Q: What is the target?

A: It is a PsbP C-terminal domain-containing protein from Verrucomicrobiota. Its site combines aromatic side chains, positive charges and glycine-rich loops.

Q: The target sequence is: MHLVKSRAILGLLEDLHGFKPLSMKTNTPFHVLGILTVWLLGYAHLLAQSGETLSFKVSDTQFEAPKAWVKIQPSSSMRKAQFAVKREGIQDAGEVVFFHFGPGGAGGVTANIQRWYKQFKEPVEQLGTQTEKMDVEGVPLTLVRASGTFMSGSPFGPKTAKANYSMLAGILESPKGSIFVKFTGPRDLVQDARKEFLAMLKSARIRP
The starting minibinder, 68 residues long, is: SEEEEVERVYQLLFRLARGEDEAEIAKHFSGFDVDTLEEILRMLEELPLSPATKEEAARLIRAMFPSS

This is the structural model for those sequences.
């Protein structure tokens, strides 16, 4: 029980005492304010991350990726950018990798797609493959997808079978050599992130 | 098989390091995807060769894919 005394408006509201800091004194307010503060901070943090992008370049091409994607230090000079994509309730993270081999395009569009499908255990006819071609600001983009048991690991080494995985991949034929982008992860994660992945690919702009 | 492809890649890398058969080696590499080429460059780095030999071999592999 509180009486409001003559104070600044804020003081009045505060105590009301408890209101107390909301205050809170009472009883309700303390825990409620704390919970609301945590939610508001979490929500504001989420909005800042989801509404903001990170700009980066691969070769002469600039992309915009969500800041919520976790930047990973690439493990080789061919991997020009690498991100983890996480979803609450899904144990495995998705992985987005950008490859650029150099001016020559590293085996070309068809060879890459064919060998990427062979990273799945099942025959290609069972992978639900799709190919879509489009133009992004004058640059050809080939998009492909597959779903199945992904054989994670080195092309020439031991592999771990990952059931219920999907791949979304893009090959952007930039003037200084193709940029190969692979997004692999649990099927539901990849499906949930499909629109943001496509938006990132379509953000591509030549920036010499 | 995968084991046969790996053995062939090792043989191609040693031949390339000895300065042999670049045009033939380029034909084998032209069908590889970026993941496989990445692994090939990693395999080269692990070979018991001098740093200068590894650098020259890596340069030759990249030169097999000219822009144009």
């Amino acid at each position: 029980m509180h009486l409001v005394k003559s104070r600044a408006i804020l003081g009045l509201l505060e105590d009301l005492h408890g209101f107390k800091p909301l205050s809170m004194k009472t009883n309700t307010p303390f825990h409620v304010l704390g919970i609301l503060t945590v939610w508001l901070l979490g929500y504001a943090h989420l909005l800042a991350q989801s509404g903001e992008t990170l700009s980066f370049k691969v070769s002469d091409t600039q992309f915009e990726a969500p800041k919520a994607w976790v930047k990973i230090q690439p493990s080789s000079s061919m991997r020009k950018a690498q991100f983890a994509v996480k979803r609450e309730g899904i144990q495995d993270a998705g992985e987005v990798v950008f490859f650029h081999f150099g001016p020559g395009g590293a085996g070309g569009v068809t060879a890459n797609i064919q060998r990427w499908y062979k990273q799945f255990k099942e025959p290609v006819e069972q992978l639900g493959t799709q190919t879509e071609k489009m133009d992004v600001e004058g640059v050809p983009l080939t998009l492909v997808r597959a779903s199945g048991t992904f054989m994670s690991g080195s092309p020439f080494g031991p592999k771990t079978a990952k059931a219920n995985y999907s791949m979304l991949a893009g090959i952007l034929e930039s003037p200084k050599g193709s940029i190969f982008v692979k997004f692999t992860g649990p099927r539901d994660l990849v499906q949930d992130a499909r629109k943001e992945f496509l938006a990132m690919l379509k953000s591509a702009r030549i920036r010499p | 098989s995968e084991e046969e492809e790996v053995e062939r890649v090792y043989q191609l890398l040693f031949r390339l390091a000895r300065g042999e058969d670049e045009a033939e080696i380029a034909k084998h590499f032209s069908g590889f995807d970026v993941d496989t080429l990445e692994e090939i460059l990693r395999m080269l780095e692990e070979l018991p060769l001098s740093p200068a030999t590894k650098e020259e071999a890596a340069r030759l592999i990249r030169a097999m894919f000219p822009s144009s």
How do they meet?

A: Mainly through the binder's third helix, with help from its first and fourth. Every structure and binding effect here is computed rather than measured.

Q: Does V34I/L37R/E38A leave the binder's affinity intact?

A: No, predicted affinity drops sharply. Originally, binder Val34 and Leu37 rest against target phenylalanines, while Glu38 pairs with target Arg79. The mutant has no reliable pose, so contacts cannot identify the cause.

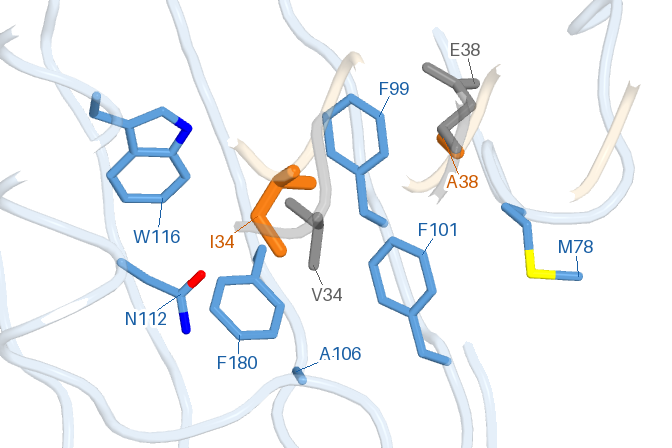
V34I and E38A near target Phe99 and Phe101, with old side chains gray, new ones orange and target residues blue. These views use one predicted model apiece and draw its polar contacts as dashes; the text counts only contacts that most of the models share.

Q: Would you keep E5P/E38V/I40T/F65L or drop it?

A: Drop it; modelled binding suffers badly, with no dependable pose. The replacements remove the acids paired with target Arg115 and Arg79, and the ring lying against target Phe101. Proline may also disturb the binder's first helix.

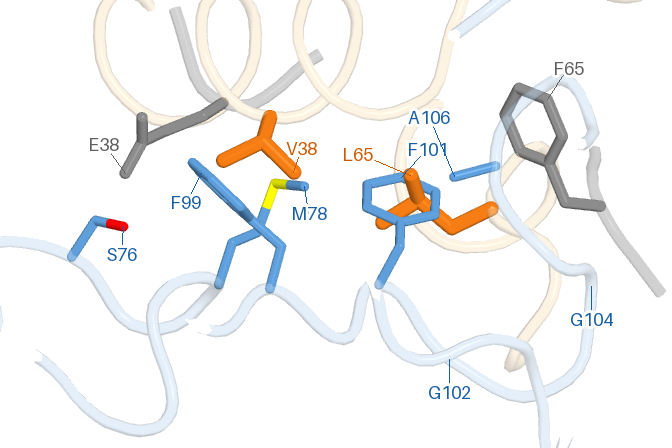
F65L and E38V overlaid on the earlier pose, near target Met78 and Phe101.

Q: Is binding gained or reduced with E2T/D35M/L37I/S67N?

A: Greatly reduced, in the prediction, and placement is uncertain. Binder Glu2 and Asp35 form salt bridges with target Lys159 and Lys182, which neutral replacements cannot reproduce. That may contribute.

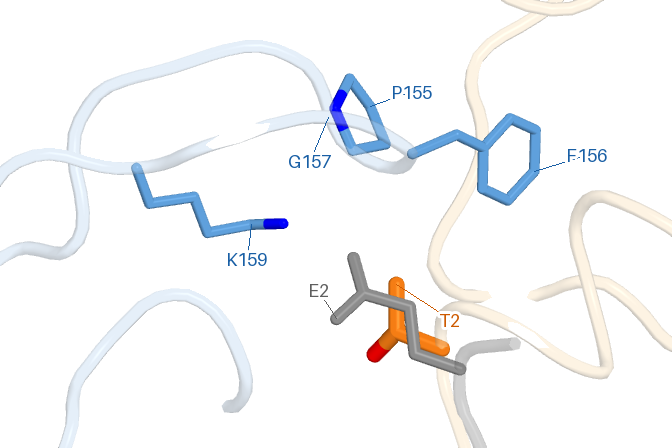
E2T overlaid on the earlier pose, near target Phe156 and Lys159.

Q: What would you expect from V34I/E38A?

A: Expect weaker binding, likely. Binder Ile34 and Ala38 both touch target Phe99 and Phe101, but alanine gives up glutamate's links to target Ser76 and Arg79. Salt bridges to target Lys159 and Arg115 also disappear. The nonpolar contact apparently fails to compensate here.

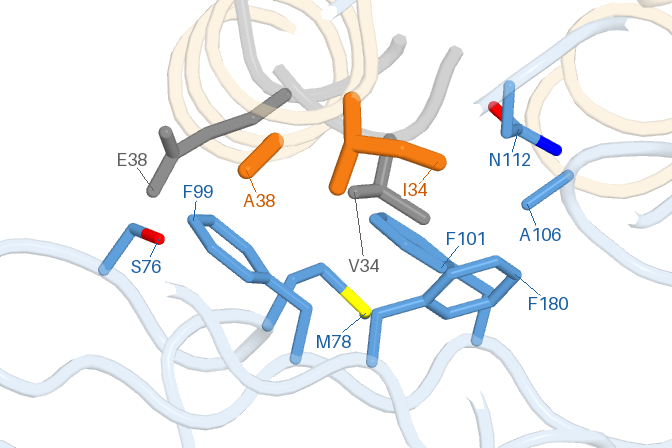
V34I/E38A beside target Ser76, Phe99 and Phe101.

Q: Describe the binding consequence of T36D/P66L.

A: Decline, predicted to be steep. Binder Thr36 hydrogen-bonds to target Arg115 and touches Phe156, while binder Pro66 grazes target Gly104. Aspartate may sit poorly beside the aromatic ring, but no trustworthy pose confirms this.

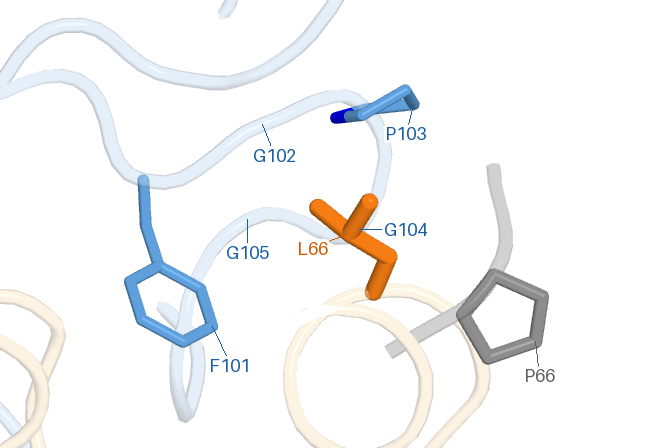
P66L overlaid on the earlier pose, near target Pro103 and Gly104.

Q: Would E2S/V6A/D35N make the binder better?

A: Probably not; it looks far worse, with no settled pose. Binder Asn35 preserves aspartate's shape without the charge that attracts target Lys182. The other replacements remove the partner of target Lys159 and shorten a side chain touching target Phe156, so the cause is unresolved.

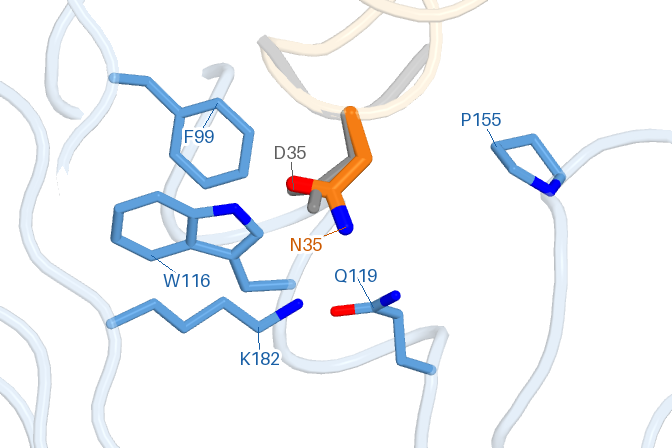
D35N beside target Trp116 and Lys182.

Q: Does V6A/T36F/E38R/E39R leave affinity intact?

A: No, computed affinity falls steeply, and the mutant cannot be placed reliably. Binder Glu38 and Glu39 engage target Arg79 and Ser154, respectively. Reversing both charges plausibly creates repulsion at this positive site.

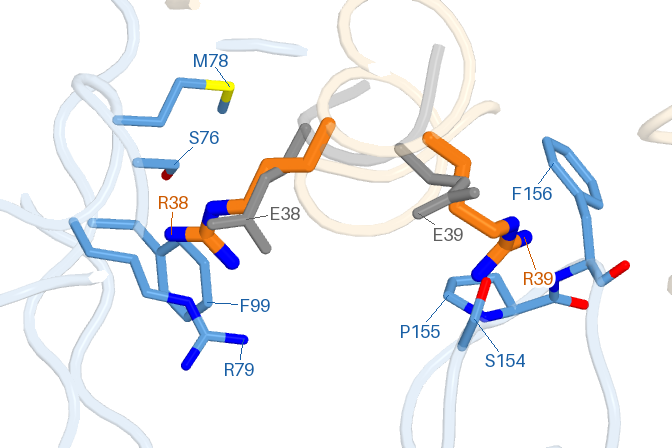
E38R and E39R overlaid on the earlier pose, near target Arg79 and Ser154.

Q: Would you keep E5D/F65Y/P66Y?

A: Drop it; predicted binding suffers. The binder's shorter Asp5 loses the salt bridge to target Arg115. Binder Tyr65 trades packing against target Phe101, Gly104 and Ala106 for a hydrogen bond to Asn112, while binder Tyr66 only skims that loop.

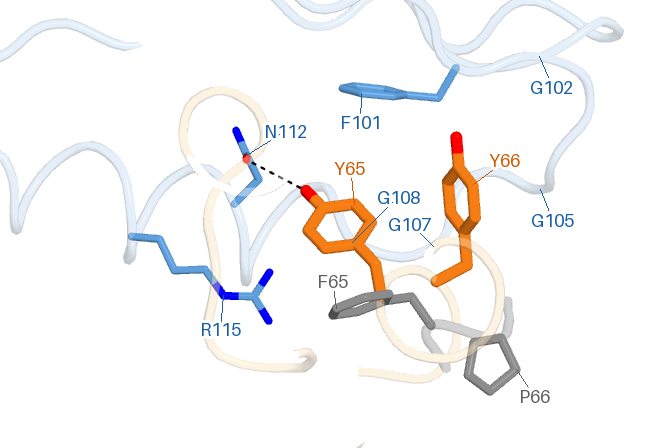
F65Y and P66Y near target Phe101 and Asn112, with the old binder overlaid on the new pose.

Q: Is binding gained or reduced with V34I/P66A?

A: Neither; it is predicted to be about unchanged. Binder Ile34 extends its aromatic contacts to target Phe101 and Trp116, but salt bridges to target Lys159 and Arg115 vanish, perhaps offsetting that. The starting design remains the current lead.

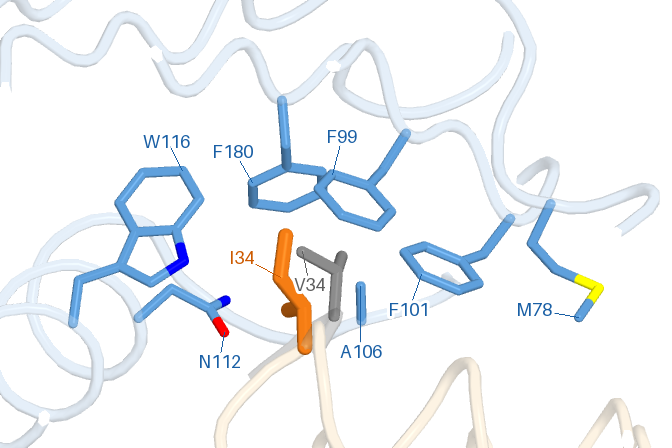
V34I among target Phe99, Phe101, Trp116 and Phe180.

Q: What would you expect from D33N/V34R/L37G?

A: Expect much weaker binding, with no convincing pose. Binder Asn33 lacks the charge that pairs with target Arg115, Arg34 brings charge to a hydrophobic patch, and Gly37 offers target Phe101 no side chain. Any could contribute.

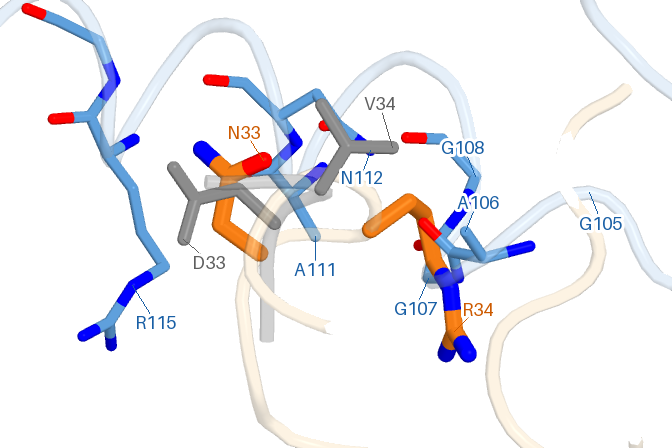
D33N and V34R overlaid on the earlier pose, near target Arg115 and Trp116.

Q: What follows from V6F/V9Q/E39N/I61F?

A: Decline, and a large one in the prediction. Binder Val6, Val9 and Glu39 all surround target Phe156. Changing their size or polarity may spoil that fit, although the mutant's placement is uncertain.

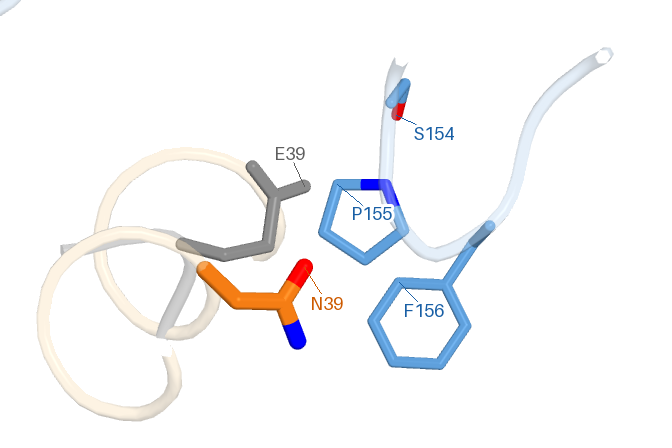
E39N beside target Ser154, Pro155 and Phe156.

Q: Would V34I/A58G/P66A make the binder better?

A: Probably, yes, and it becomes the current lead. Binder Ile34 nestles among target Phe99, Phe101, Trp116 and Phe180, while binder Ala66 brushes the loop around target Gly104. Only A58G separates this from the neutral V34I/P66A mutant, yet binder position 58 makes no lasting target contact. The contacts do not explain its effect.

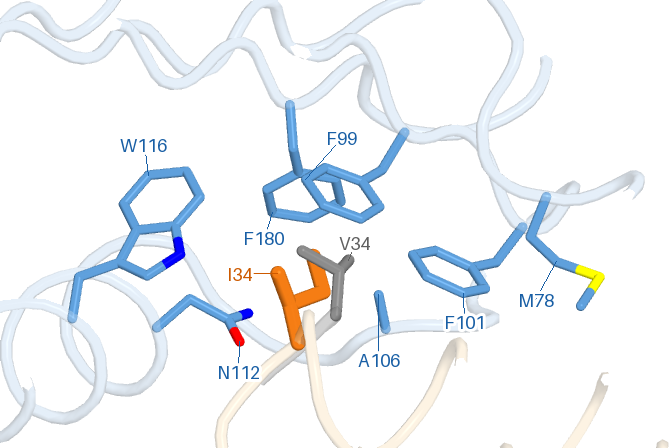
V34I with target Phe99, Phe101, Trp116 and Phe180.

Q: Does adding L37R/E38A leave affinity intact?

A: No, predicted affinity actually rises greatly, making this the current lead. Binder Arg37 retains contact with target Phe101 and hydrogen-bonds to the backbone of Ala106, despite the target's positive Arg115 nearby. Binder Ala38 loses the links to target Ser76 and Arg79 but still touches Met78, Phe99 and Phe101.

These same replacements fare badly with V34I alone, so their benefit appears to depend on A58G, P66A or both.

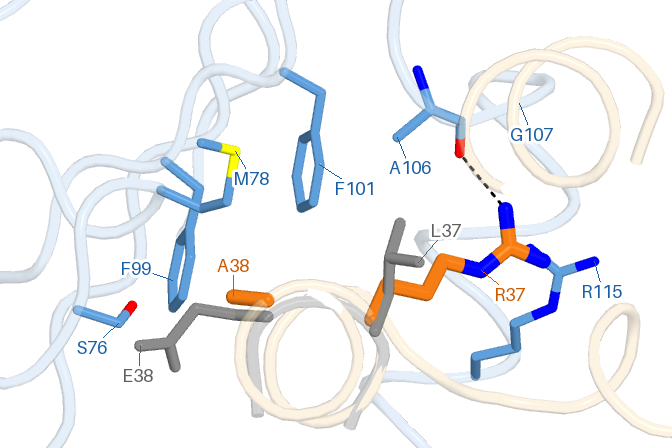
L37R/E38A beside target Met78, Phe101, Ala106 and Arg115.

Q: Would you keep L13I/R37L/E45R or drop it?

A: Drop it; modelled binding suffers greatly. Binder Leu37 still touches target Phe101 but cannot make arginine's hydrogen bond to target Ala106. That loss may matter, though it is not isolated: binder Arg45 gains a hydrogen bond to target Ser77, and binder Ile13 has no steady target contact.

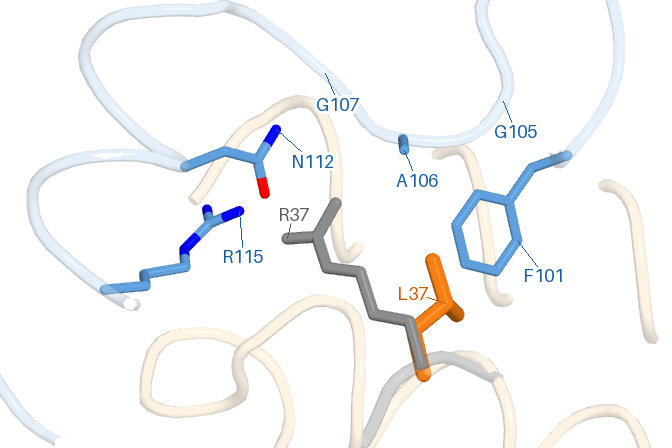
R37L beside target Phe101 and Ala106.

Q: Is binding gained or reduced with I34K/D35L?

A: Sharply reduced, by prediction, with no credible pose. Lysine would put charge in the aromatic patch that binder Ile34 occupies. Leucine cannot reproduce binder Asp35's bonds to target Trp116, Gln119 and Lys182. Both look chemically mismatched.

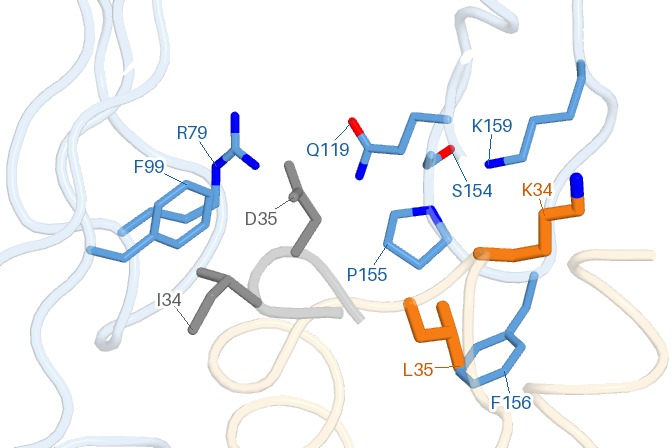
I34K/D35L overlaid on the earlier pose, near target Phe99 and Gln119.

Q: What would you expect from R42K/M43E?

A: Expect much weaker binding, likely. Binder Lys42 preserves contact with target Ser76 and adds Ser75, whereas binder Glu43 loses methionine's contact with target Phe156. Lost nonpolar packing is a plausible cause, though the replacements come together.

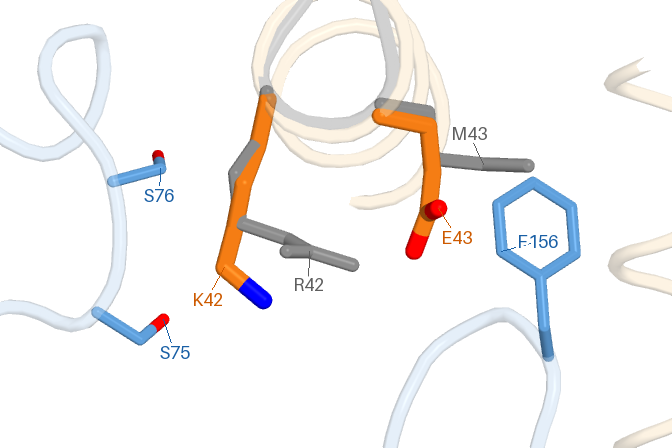
R42K/M43E with target Ser75, Ser76 and Phe156.

Q: Describe the binding consequence of E5L/D21G/H28V/I40V.

A: Improvement, as computed, so it becomes the current lead. Binder Leu5 and Val40 touch target Phe156, as their predecessors do, and leucine may suit the ring better than glutamate. Binder Gly21 and Val28 make no lasting target contact, while binder Phe32 regains a backbone hydrogen bond to target Arg115. No single replacement can take the credit.

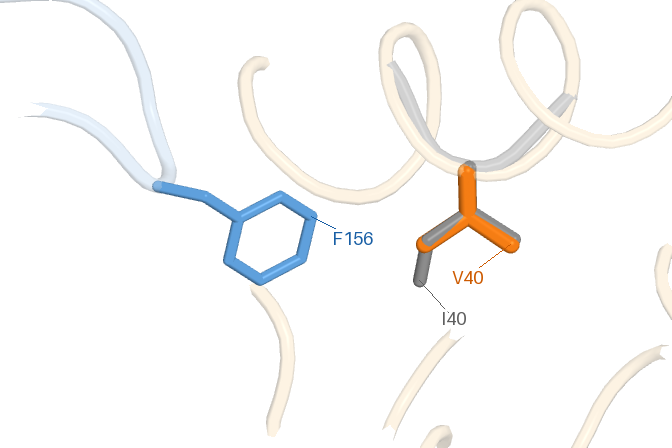
I40V beside target Phe156.

Q: Which design is best overall?

A: That one, which is predicted to bind far better than the start. It carries E5L/D21G/H28V/V34I/L37R/E38A/I40V/A58G/P66A, and its sequence is: SEEELVERVYQLLFRLARGEGEAEIAKVFSGFDIDTRAEVLRMLEELPLSPATKEEAGRLIRAMFASS

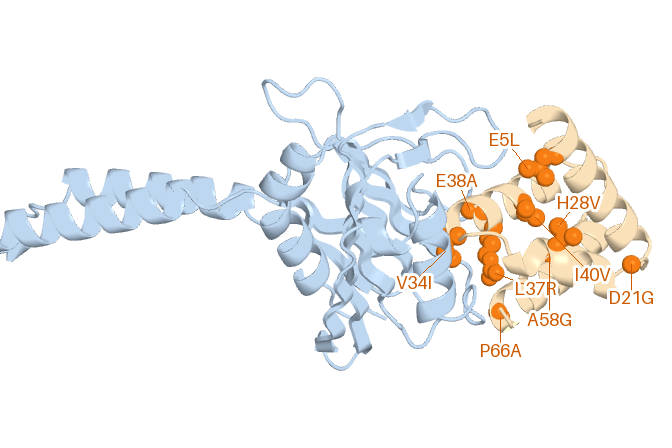
The whole final complex, with the target pale blue, the binder pale orange and side chains that differ from the start as orange spheres.

Q: What does this target want from a binder?

A: The predictions favor a third helix that presents nonpolar Ile34 to target Phe99, Phe101, Trp116 and Phe180, and acidic Asp35 to target Trp116, Gln119 and Lys182. With binder Gly58 and Ala66 present, they also favor Arg37, which reaches the backbone of target Ala106, together with a small Ala38 on the binder. Around target Phe156, they favor a largely nonpolar cradle that includes binder Leu5, Val6, Val9, Thr36, Val40 and Met43.

They disfavor mutants that put charge at binder positions 34, 36 or 43, neutralize Asp35 or replace Glu39, although all that evidence comes from combined replacements. Context matters too, since a pair disfavored in one binder sequence can be strongly favored in a close relative.